Mutating a nanobody against an Hpt domain-containing protein

The target was an Hpt domain-containing protein from Parvularculaceae: MTAASAIDFNHLNKYVMGDDTLRDEVLSIFVEQLGMLLEKFDPAIDDYSWKNTAHTLKGAARGVGAWDVGDLCQEAETLTGDVGNKEKARKMLLEALKRKSKDVIEAAQNVVGGREEGLINV

The starting nanobody, numbered sequentially like the target, was: QVQLQESGGGLVQPGGSLRLSCAASGSNFKIYHYGWYRQAPGKQREQVATIYPNIPTIYADSVKGRFTISRDNAKNTVYLQMNSLKPEDTAVYYCNAAYFISDDSHGPSWGQGTQVTVSS

Predicted starting complex, target first:
């Protein structure tokens, strides 16, 4: 499988200045935002809504170090205008985005849940 | 800002092959995906093949298995290898590219087109 982490925790820790409580809050907010934005991603919606949703998620994802999600969102922004097979391309991109988002959510929840529970293997 | 130049079109007999090229030029840009489109006389422009960084290549059903899109990122060039050509492939072929300048979306750019004629 890919060597790339779902979340770049080196980046995120710099962003939150090593504050574990702030990190967990940022991750929890991002997971909620990710879920809400993914519900808005409909391959058949108008270009403005599609691009705006992609742009918003791109910024949030890059903020927390979810680089793969950010990169997919950047590609999503290009699926507007006179693009042939646009709905099919959007469907395929959304499927990839949902898969990467699942990895991000699991990584975030492991950090937040592991911190609260102590040890994962207990 | 991005200028696209297609080449490689021409006259070919049915069953023949052609390789189209699309060279991108300009400054300070990053090409994210390329597409080949075609427009036959009296018809609307249709997507032929699009190559993406993060999702599978998309081909029109009418060319699947006969055409192959590829890219050379070092040369900012995309190719369309067209095999087993049929008279219905006769059209002007256009390249387009989606690009960004430093994360700013700029949208697609189009070339001027290259004529492909498949005829006895």
């Amino acid at each position: 499988m890919t060597a790339a982490s779902a979340i770049d925790f080196n980046h995120l820790n710099k962003y939150v200045m090593g504050d574990d409580t702030l990190r967990d809050e940022v991750l929890s907010i991002f997971v909620e935002q990710l879920g809400m934005l993914l519900e808005k991603f409909d391959p058949a919606i108008d270009d403005y809504s599609w691009k705006n949703t992609a742009h918003t998620l791109k910024g949030a994802a890059r903020g927390v170090g979810a680089w793969d999600v950010g990169d997919l969102c950047q590609e999503a922004e290009t699926l507007t205008g006179d693009v042939g097979n646009k709905e099919k391309a959007r469907k395929m991109l959304l499927e990839a985005l949902k898969r990467k988002s699942k990895d991000v959510i699991e990584a975030a929840q492991n950090v937040v849940g592991g911190r609260e529970e102590g040890l994962i293997n207990v | 800002q991005v200028q696209l130049q297609e080449s490689g079109g021409g006259l070919v007999q049915p069953g023949g092959s052609l390789r189209l090229s699309c060279a991108a030029s300009g400054s300070n840009f990053k090409i994210y995906h390329y597409g080949w489109y075609r427009q036959a006389p009296g018809k609307q422009r249709e997507q032929v093949a699009t190559i993406y960084p993060n999702i599978p290549t998309i081909y029109a059903d009418s060319v699947k298995g006969r055409f192959t899109i590829s890219r050379d990122n070092a040369k900012n060039t995309v190719y369309l290898q067209m095999n087993s050509l049929k008279p219905e492939d006769t059209a002007v072929y256009y390249c387009n590219a989606a690009y960004f300048i430093s994360d700013d979306s700029h949208g697609p750019s189009w070339g001027q087109g290259t004529q492909v004629t498949v005829s006895s």

All structures and binding effects described here were computed, and none was measured.

The first design changed the binder's Ile55 to Leu and Ser105 to Tyr, which the model said weakened the interface. Ile55, in CDR2, had rested against the target's Ala89, Met92 and Leu93, while Ser105, in CDR3, had hydrogen-bonded to the target's Lys51. The variant could not be placed reliably, so either the altered branching or the bulky ring could have been responsible. Both mutations were dropped.

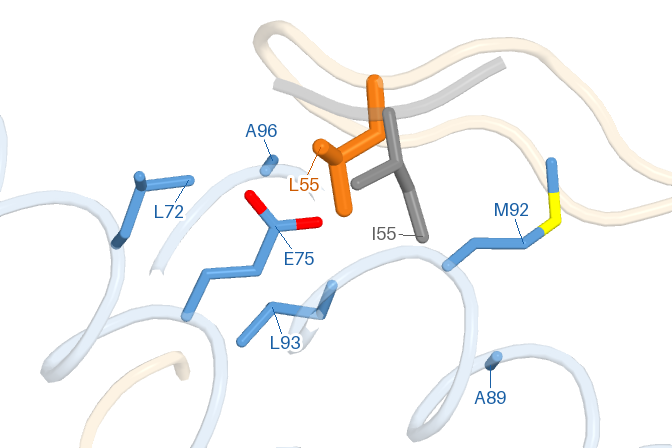
Ile55 to Leu, overlaid on the earlier pose near Ala89, Met92 and Leu93, with the old side chain gray, the new one orange and target residues blue. These views use one predicted model apiece and draw its polar contacts as dashes; the text follows the consensus of the predictions, so the two can differ.

Mutating Asn54 to Leu, Phe100 to Thr and Asp103 to Glu greatly improved predicted affinity. In CDR2, Leu54 gave up asparagine's side-chain hydrogen bond to the target's Glu75 but kept the backbone one, and it lay against Asp71 and Glu75 as well as Leu72. In CDR3, Thr100 only grazed the target's Gln74 and Thr78, which phenylalanine had covered, while Glu103 retained the salt bridge to Arg62 and added a backbone hydrogen bond to Gln74. Broader packing by leucine may have helped, though its contribution was not isolated. This became the best design so far.

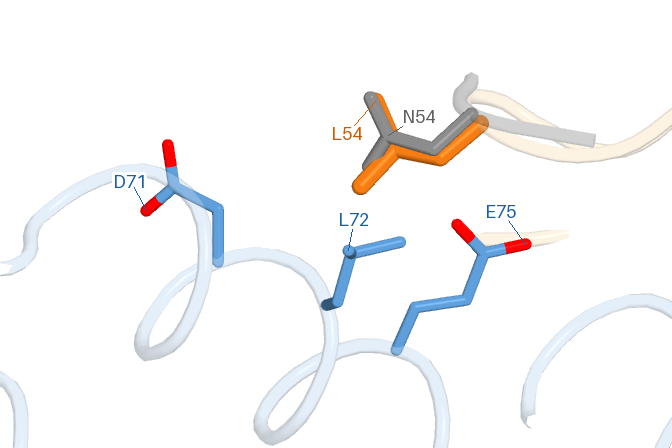
Asn54 to Leu beside the target's Asp71, Leu72 and Glu75.

When introduced into this binder, Tyr34 to Phe and Glu103 back to Asp improved predicted binding. Position 34, in CDR1, made no lasting contact with the target as either residue. Asp103 kept the links to the target's Arg62 and Gln74 and added a backbone hydrogen bond to Lys58, while the binder's Ser105 regained its bond to Lys51. The shorter acid perhaps seated CDR3 better. Both mutations were carried forward.

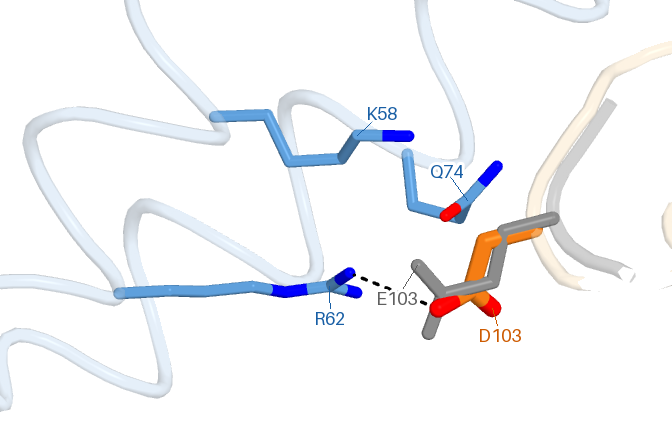
Glu103 to Asp with the target's Lys58, Arg62 and Gln74.

Engineered into the best design so far, Leu54 to Tyr, Asp103 to His and Ser105 to Glu loosened modelled binding sharply. Tyr54 reproduced leucine's contacts, but His103 lost hold of the target's Lys58, Arg62 and Gln74. Glu105 formed a salt bridge with the target's Lys51 at the price of sitting near the like-charged Glu77. The contacts pointed toward CDR3 as the trouble, and the design was set aside.

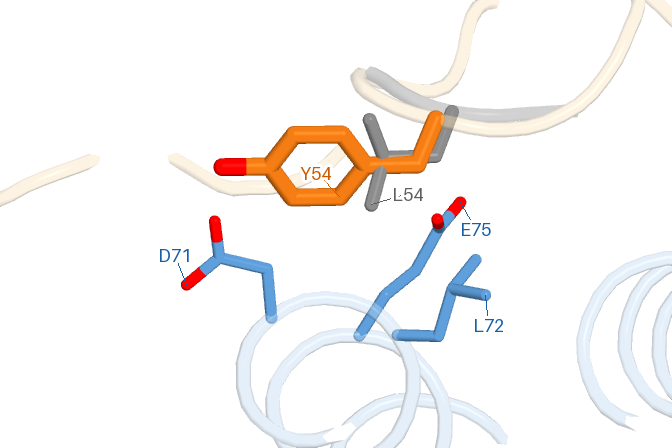
Leu54 to Tyr against the target's Asp71, Leu72 and Glu75.

It seemed from the prediction that Asn96 to Trp, Ser105 to Ile and Pro108 to Asn, all in CDR3, were highly unfavorable together. Trp96 leaned on the target's Val83, which asparagine had only brushed. However, Ile105 lost serine's bonds to the target's Lys51 and Glu77, and Asn108 left proline's place against Gly81, Asp82 and Val83. The larger ring apparently could not make up for those losses, and none of the mutations was kept.

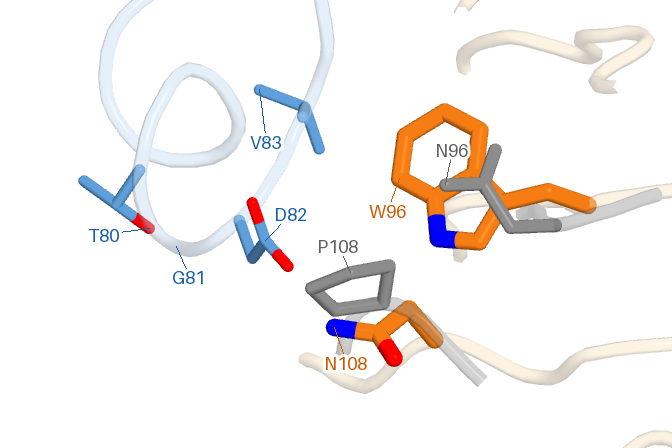
Pro108 to Asn and Asn96 to Trp near the target's Gly81, Asp82 and Val83.

As for Tyr32 to Met with Asp103 to Glu, the binder ended up with much worse predicted binding. Tyr32, in CDR1, had lain across the target's Gln74, Glu75 and Thr78. Neither new residue held a stable contact, and the binder's Ser105 also let go of the target's Lys51 and Glu77. With both loops disturbed, neither mutation could be blamed alone, and the pair was discarded.

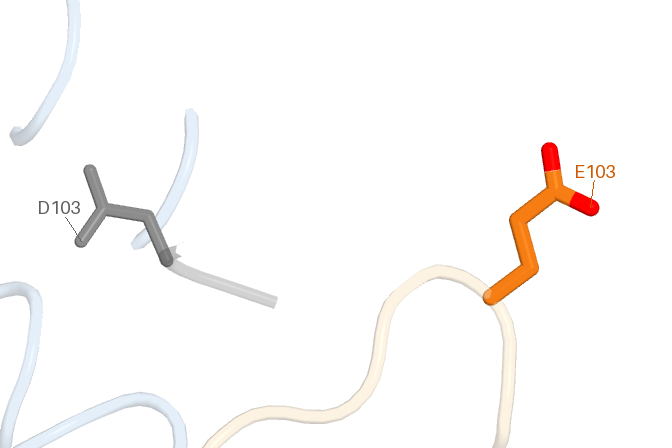
Asp103 to Glu, with the old binder overlaid on the new pose and no target residue close enough to draw.

The model said that Tyr32 to Arg, Pro53 to Lys and Pro56 to Val severely weakened the interface. The CDR2 prolines had touched the target's Glu75 and Met92, respectively. Positive charges near Glu75 might look attractive, but no dependable pose emerged. Removing both prolines may have relaxed the loop, since proline restricts the backbone. The design was not retained.

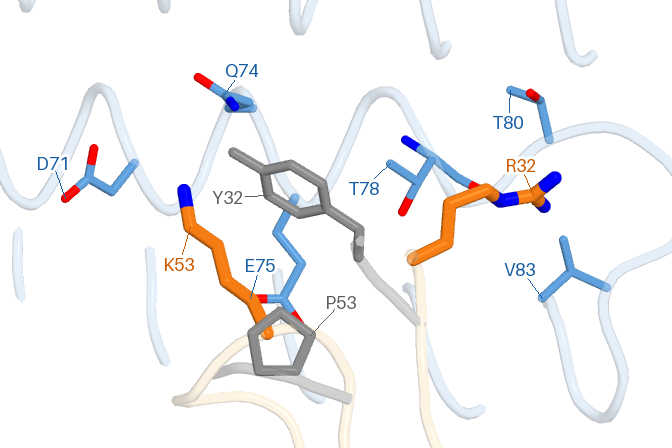
Tyr32 to Arg and Pro53 to Lys near the target's Gln74, Glu75 and Thr78.

With Ile58 to Arg, Asp103 to Glu and Pro108 to Thr, predicted affinity fell steeply, and the binder's position was uncertain. Ile58, in CDR2, had nestled among the target's Asn85, Lys88, Ala89 and Met92. Arginine would bring a positive charge to a partly nonpolar patch beside a lysine, a plausible mismatch, although the CDR3 mutations also replaced contacting residues. All were dropped.

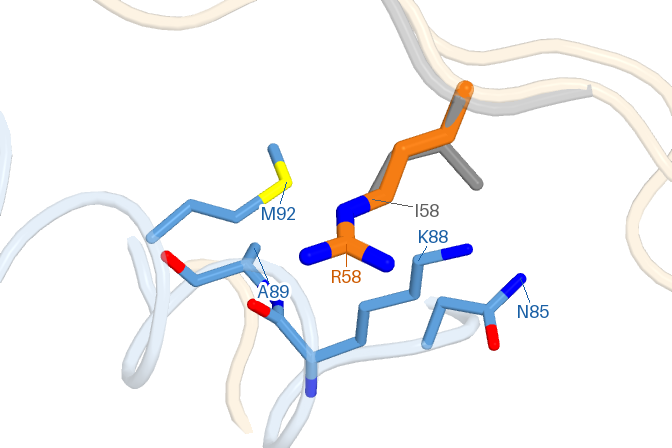
Ile58 to Arg, overlaid on the earlier pose by the target's Asn85, Lys88, Ala89 and Met92.

Introducing Tyr52 to Arg and Leu54 to Ser badly impaired predicted binding and left no trustworthy pose. Tyr52, in CDR2, had covered the target's Leu79 and Ala89, and Leu54 had covered Leu72. A charged side chain and a small polar one were probably poor partners for these nonpolar residues. The best design so far stood.

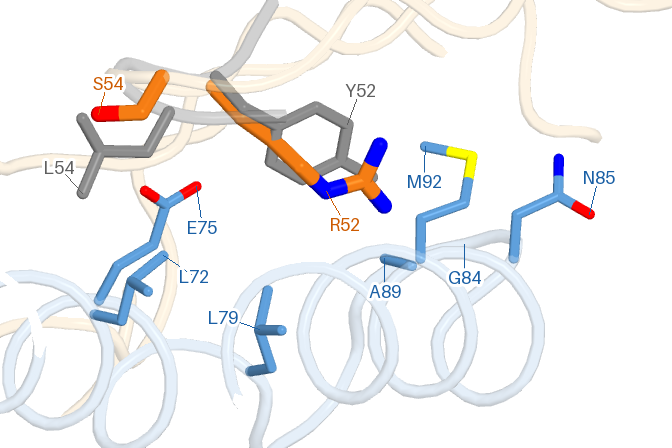
Leu54 to Ser and Tyr52 to Arg, overlaid on the earlier pose near the target's Leu72, Leu79 and Ala89.

Placed in the best design so far, His33 to Asn and Ile58 to Ala greatly loosened computed binding, with no reliable placement. His33, in CDR1, had hydrogen-bonded to the backbone of the target's Thr78 and rested on Thr78 and Val83. Asparagine can hydrogen-bond but lacks the ring, and alanine would fill little of isoleucine's space beside the target's Met92. Lost packing was a reasonable guess, and neither mutation was kept.

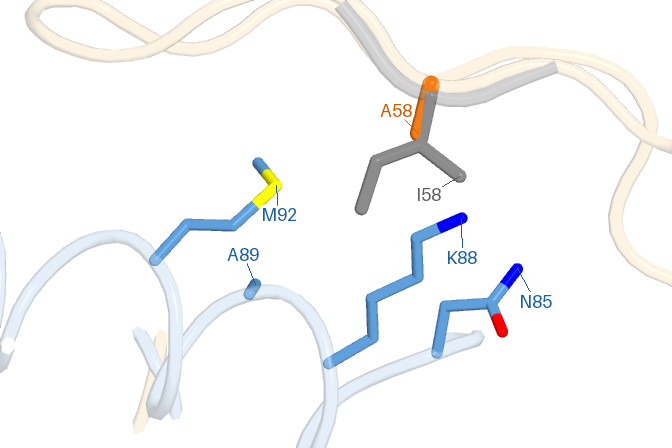
Ile58 to Ala, overlaid on the earlier pose near the target's Lys88, Ala89 and Met92.

Asp103 to Glu together with Ser105 to Glu appeared unfavorable in the model. Glu105 made a salt bridge to the target's Lys51 and touched Thr78, but gave up serine's contact with Glu77. Glu103 lost aspartate's links to the target's Lys58, Arg62 and Gln74. Since glutamate had reached Arg62 in an earlier design, its fit probably depended on the surrounding residues. This pair was also dropped.

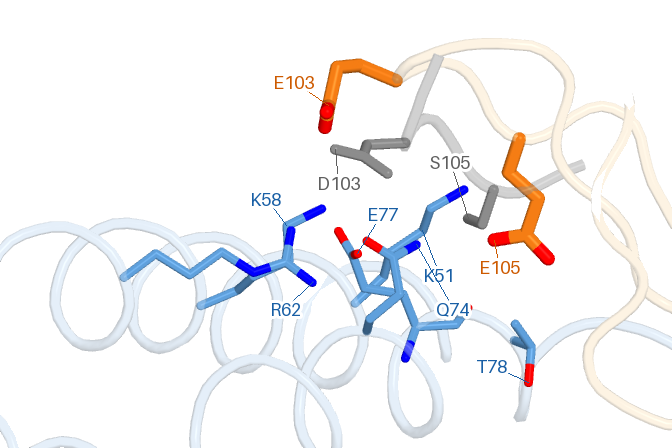
Ser105 to Glu and Asp103 to Glu with the target's Lys51, Lys58, Arg62 and Glu77.

As for His33 to Val, Tyr52 to Arg and Leu54 to Arg, the binder was predicted to bind far worse and had no well-defined pose. Valine's side chain cannot hydrogen-bond to the target's Thr78. The arginines would lie near the target's acidic Asp71 and Glu75, but also against Leu72 and Leu79, so complementary charge may have been a poor substitute for nonpolar packing. The design was set aside.

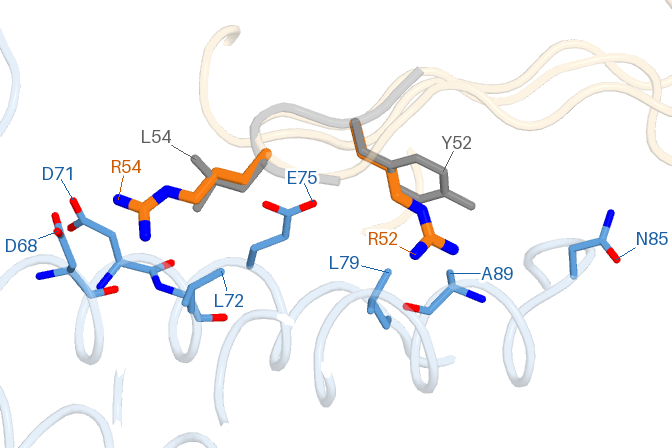
Leu54 to Arg and Tyr52 to Arg, overlaid on the earlier pose near the target's Asp71, Leu72, Glu75 and Leu79.

The model said that Tyr32 to Met, Phe34 back to Tyr and Pro53 to Lys strengthened the interface. Met32 took over tyrosine's packing on the target's Gln74, Glu75 and Thr78, while position 34 remained out of contact. Lys53 hydrogen-bonded to the target's Glu75 through its backbone, which proline cannot do because it lacks an amide hydrogen. That bond may have mattered more than the charge, as no salt bridge appeared. Met32 and Lys53 had each featured in a poorer design, a reminder that a group's outcome does not judge each member. This became the best design so far.

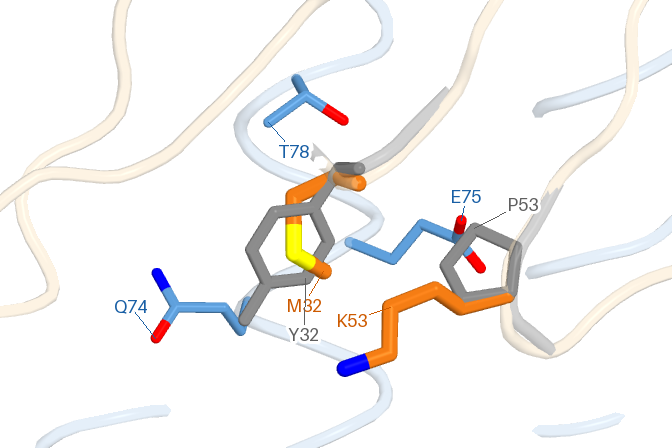
Tyr32 to Met and Pro53 to Lys against the target's Gln74, Glu75 and Thr78.

Changing His33 to Asn, Ile55 to Trp and Pro108 to Ile greatly weakened predicted affinity, and the pose became unreliable. Tryptophan may have been too large for isoleucine's place against the target's Ala89, Met92 and Leu93. The other mutations replaced residues that held the target's Thr78 and Val83, so the cause stayed open. None was carried forward.

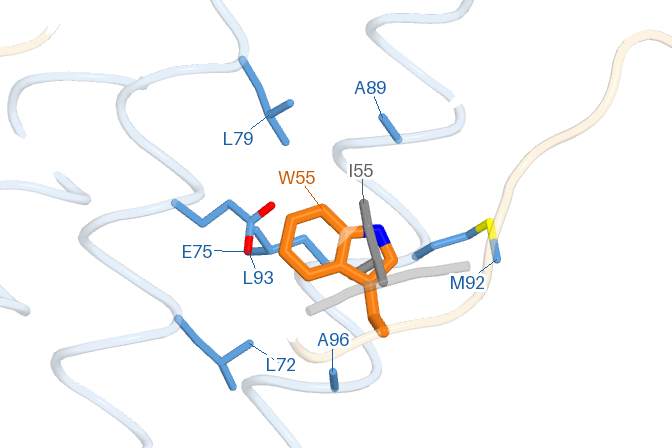
Ile55 to Trp near the target's Ala89, Met92 and Leu93.

When introduced together, Tyr52 to Lys and Ile58 to Tyr severely impaired modelled binding, leaving no convincing pose. Lysine would put a charge where the ring had covered the target's Glu75, Leu79 and Ala89, and tyrosine might crowd isoleucine's site between Lys88 and Met92. The best design so far was unchanged.

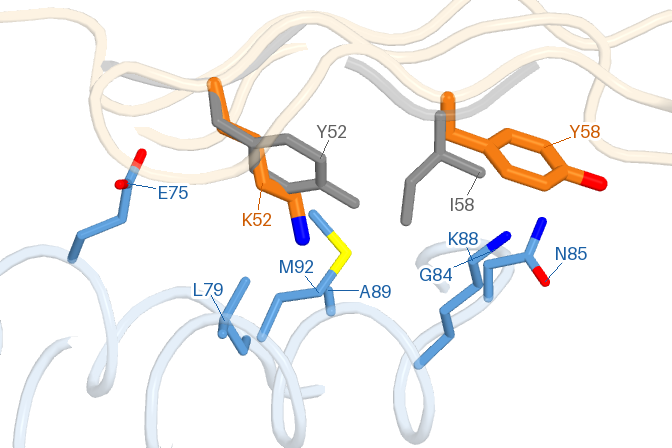
Ile58 to Tyr and Tyr52 to Lys, overlaid on the earlier pose near the target's Leu79, Lys88, Ala89 and Met92.

Engineered into the best design so far, Lys53 to Arg, Thr100 to Val and Asp103 to Gly roughly preserved predicted binding. Arg53 kept the backbone bond to the target's Glu75, and Val100 touched Gln74 as threonine had. Gly103 lost the salt bridge to the target's Arg62 but retained the backbone bond to Lys58, suggesting that the bridge was dispensable in this setting. With no clear gain, the design was not adopted.

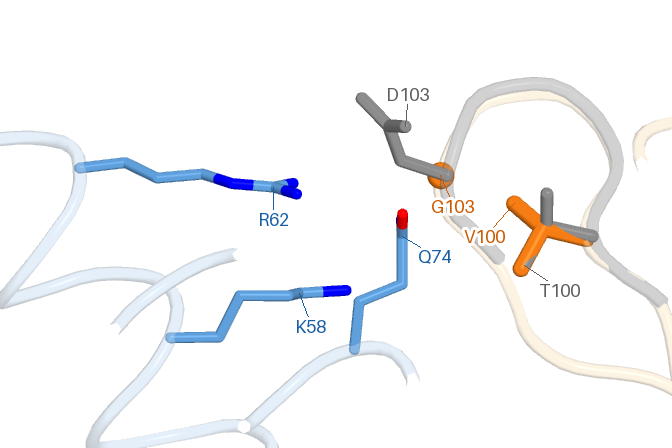
Asp103 to Gly and Thr100 to Val with the target's Lys58, Arg62 and Gln74.

It seemed from the model that Tyr52 to Met, Leu54 to Asp and Ser105 to Met were unfavorable. Met52 still touched the target's Glu75 and Leu79 but no longer Ala89. Asp54 lost the backbone bond to the target's Glu75 and brought a like charge close to it. Met105 spread from the target's Glu77 onto Lys51 and Thr78, apparently too little to offset the CDR2 changes. The mutations were dropped.

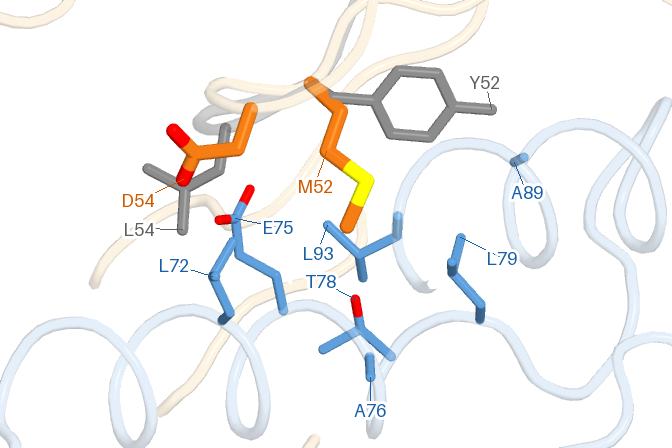
Leu54 to Asp and Tyr52 to Met near the target's Leu72, Glu75, Leu79 and Ala89.

As for Tyr52 to Ser, Ile55 to Val and Pro108 to Ala, the binder ended up with far worse predicted binding and no credible pose. Each mutation shrank a packing residue, probably leaving less to cover the target's Leu79, Ala89, Met92, Leu93 and Val83. None was retained.

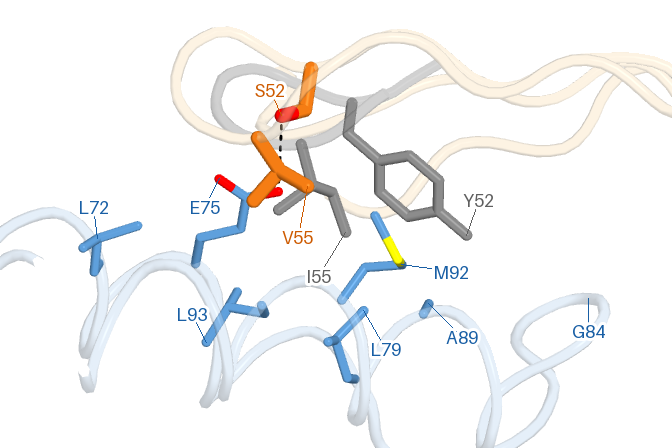
Ile55 to Val and Tyr52 to Ser, overlaid on the earlier pose near the target's Leu79, Ala89, Met92 and Leu93.

The best design overall was the one that brought in Met32 and Lys53. It differed from the start by Tyr32 to Met, Pro53 to Lys, Asn54 to Leu and Phe100 to Thr, and was predicted to bind far better, with a confidently modelled interface.

Its sequence was: QVQLQESGGGLVQPGGSLRLSCAASGSNFKIMHYGWYRQAPGKQREQVATIYKLIPTIYADSVKGRFTISRDNAKNTVYLQMNSLKPEDTAVYYCNAAYTISDDSHGPSWGQGTQVTVSS

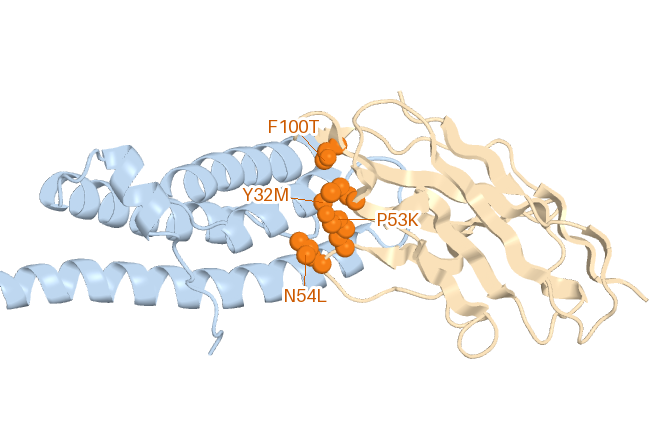
The final complex, with the target pale blue, the binder pale orange and side chains that differ from the start as orange spheres.

The predictions favored a binder whose CDR2 covered the target's nonpolar helical surface: Tyr52 on Leu79 and Ala89, Leu54 on Leu72, and Ile55, Pro56 and Ile58 around Met92. They also favored backbone hydrogen bonds from binder positions 53 and 54 to the target's Glu75, with Lys or Arg at 53. In CDR1, Met32 packed along the target's Gln74 to Thr78 stretch, and His33 bonded to Thr78. The unmutated framework residues Tyr37, Arg45, Gln47 and Trp110 held the target's loop from Asp82 to Asn85.

In CDR3, the predictions favored Thr or Val at 100, Ser at 105, Pro at 108, and Asp or Gly at 103 with its backbone bonded to the target's Lys58. They disfavored designs that replaced His33, put a charge at binder positions 52, 54 or 58, reshaped Ile55 or Ile58, or placed acids beside the target's Glu75 or Glu77. Because mutations always came in groups, these preferences remained inferences about individual positions.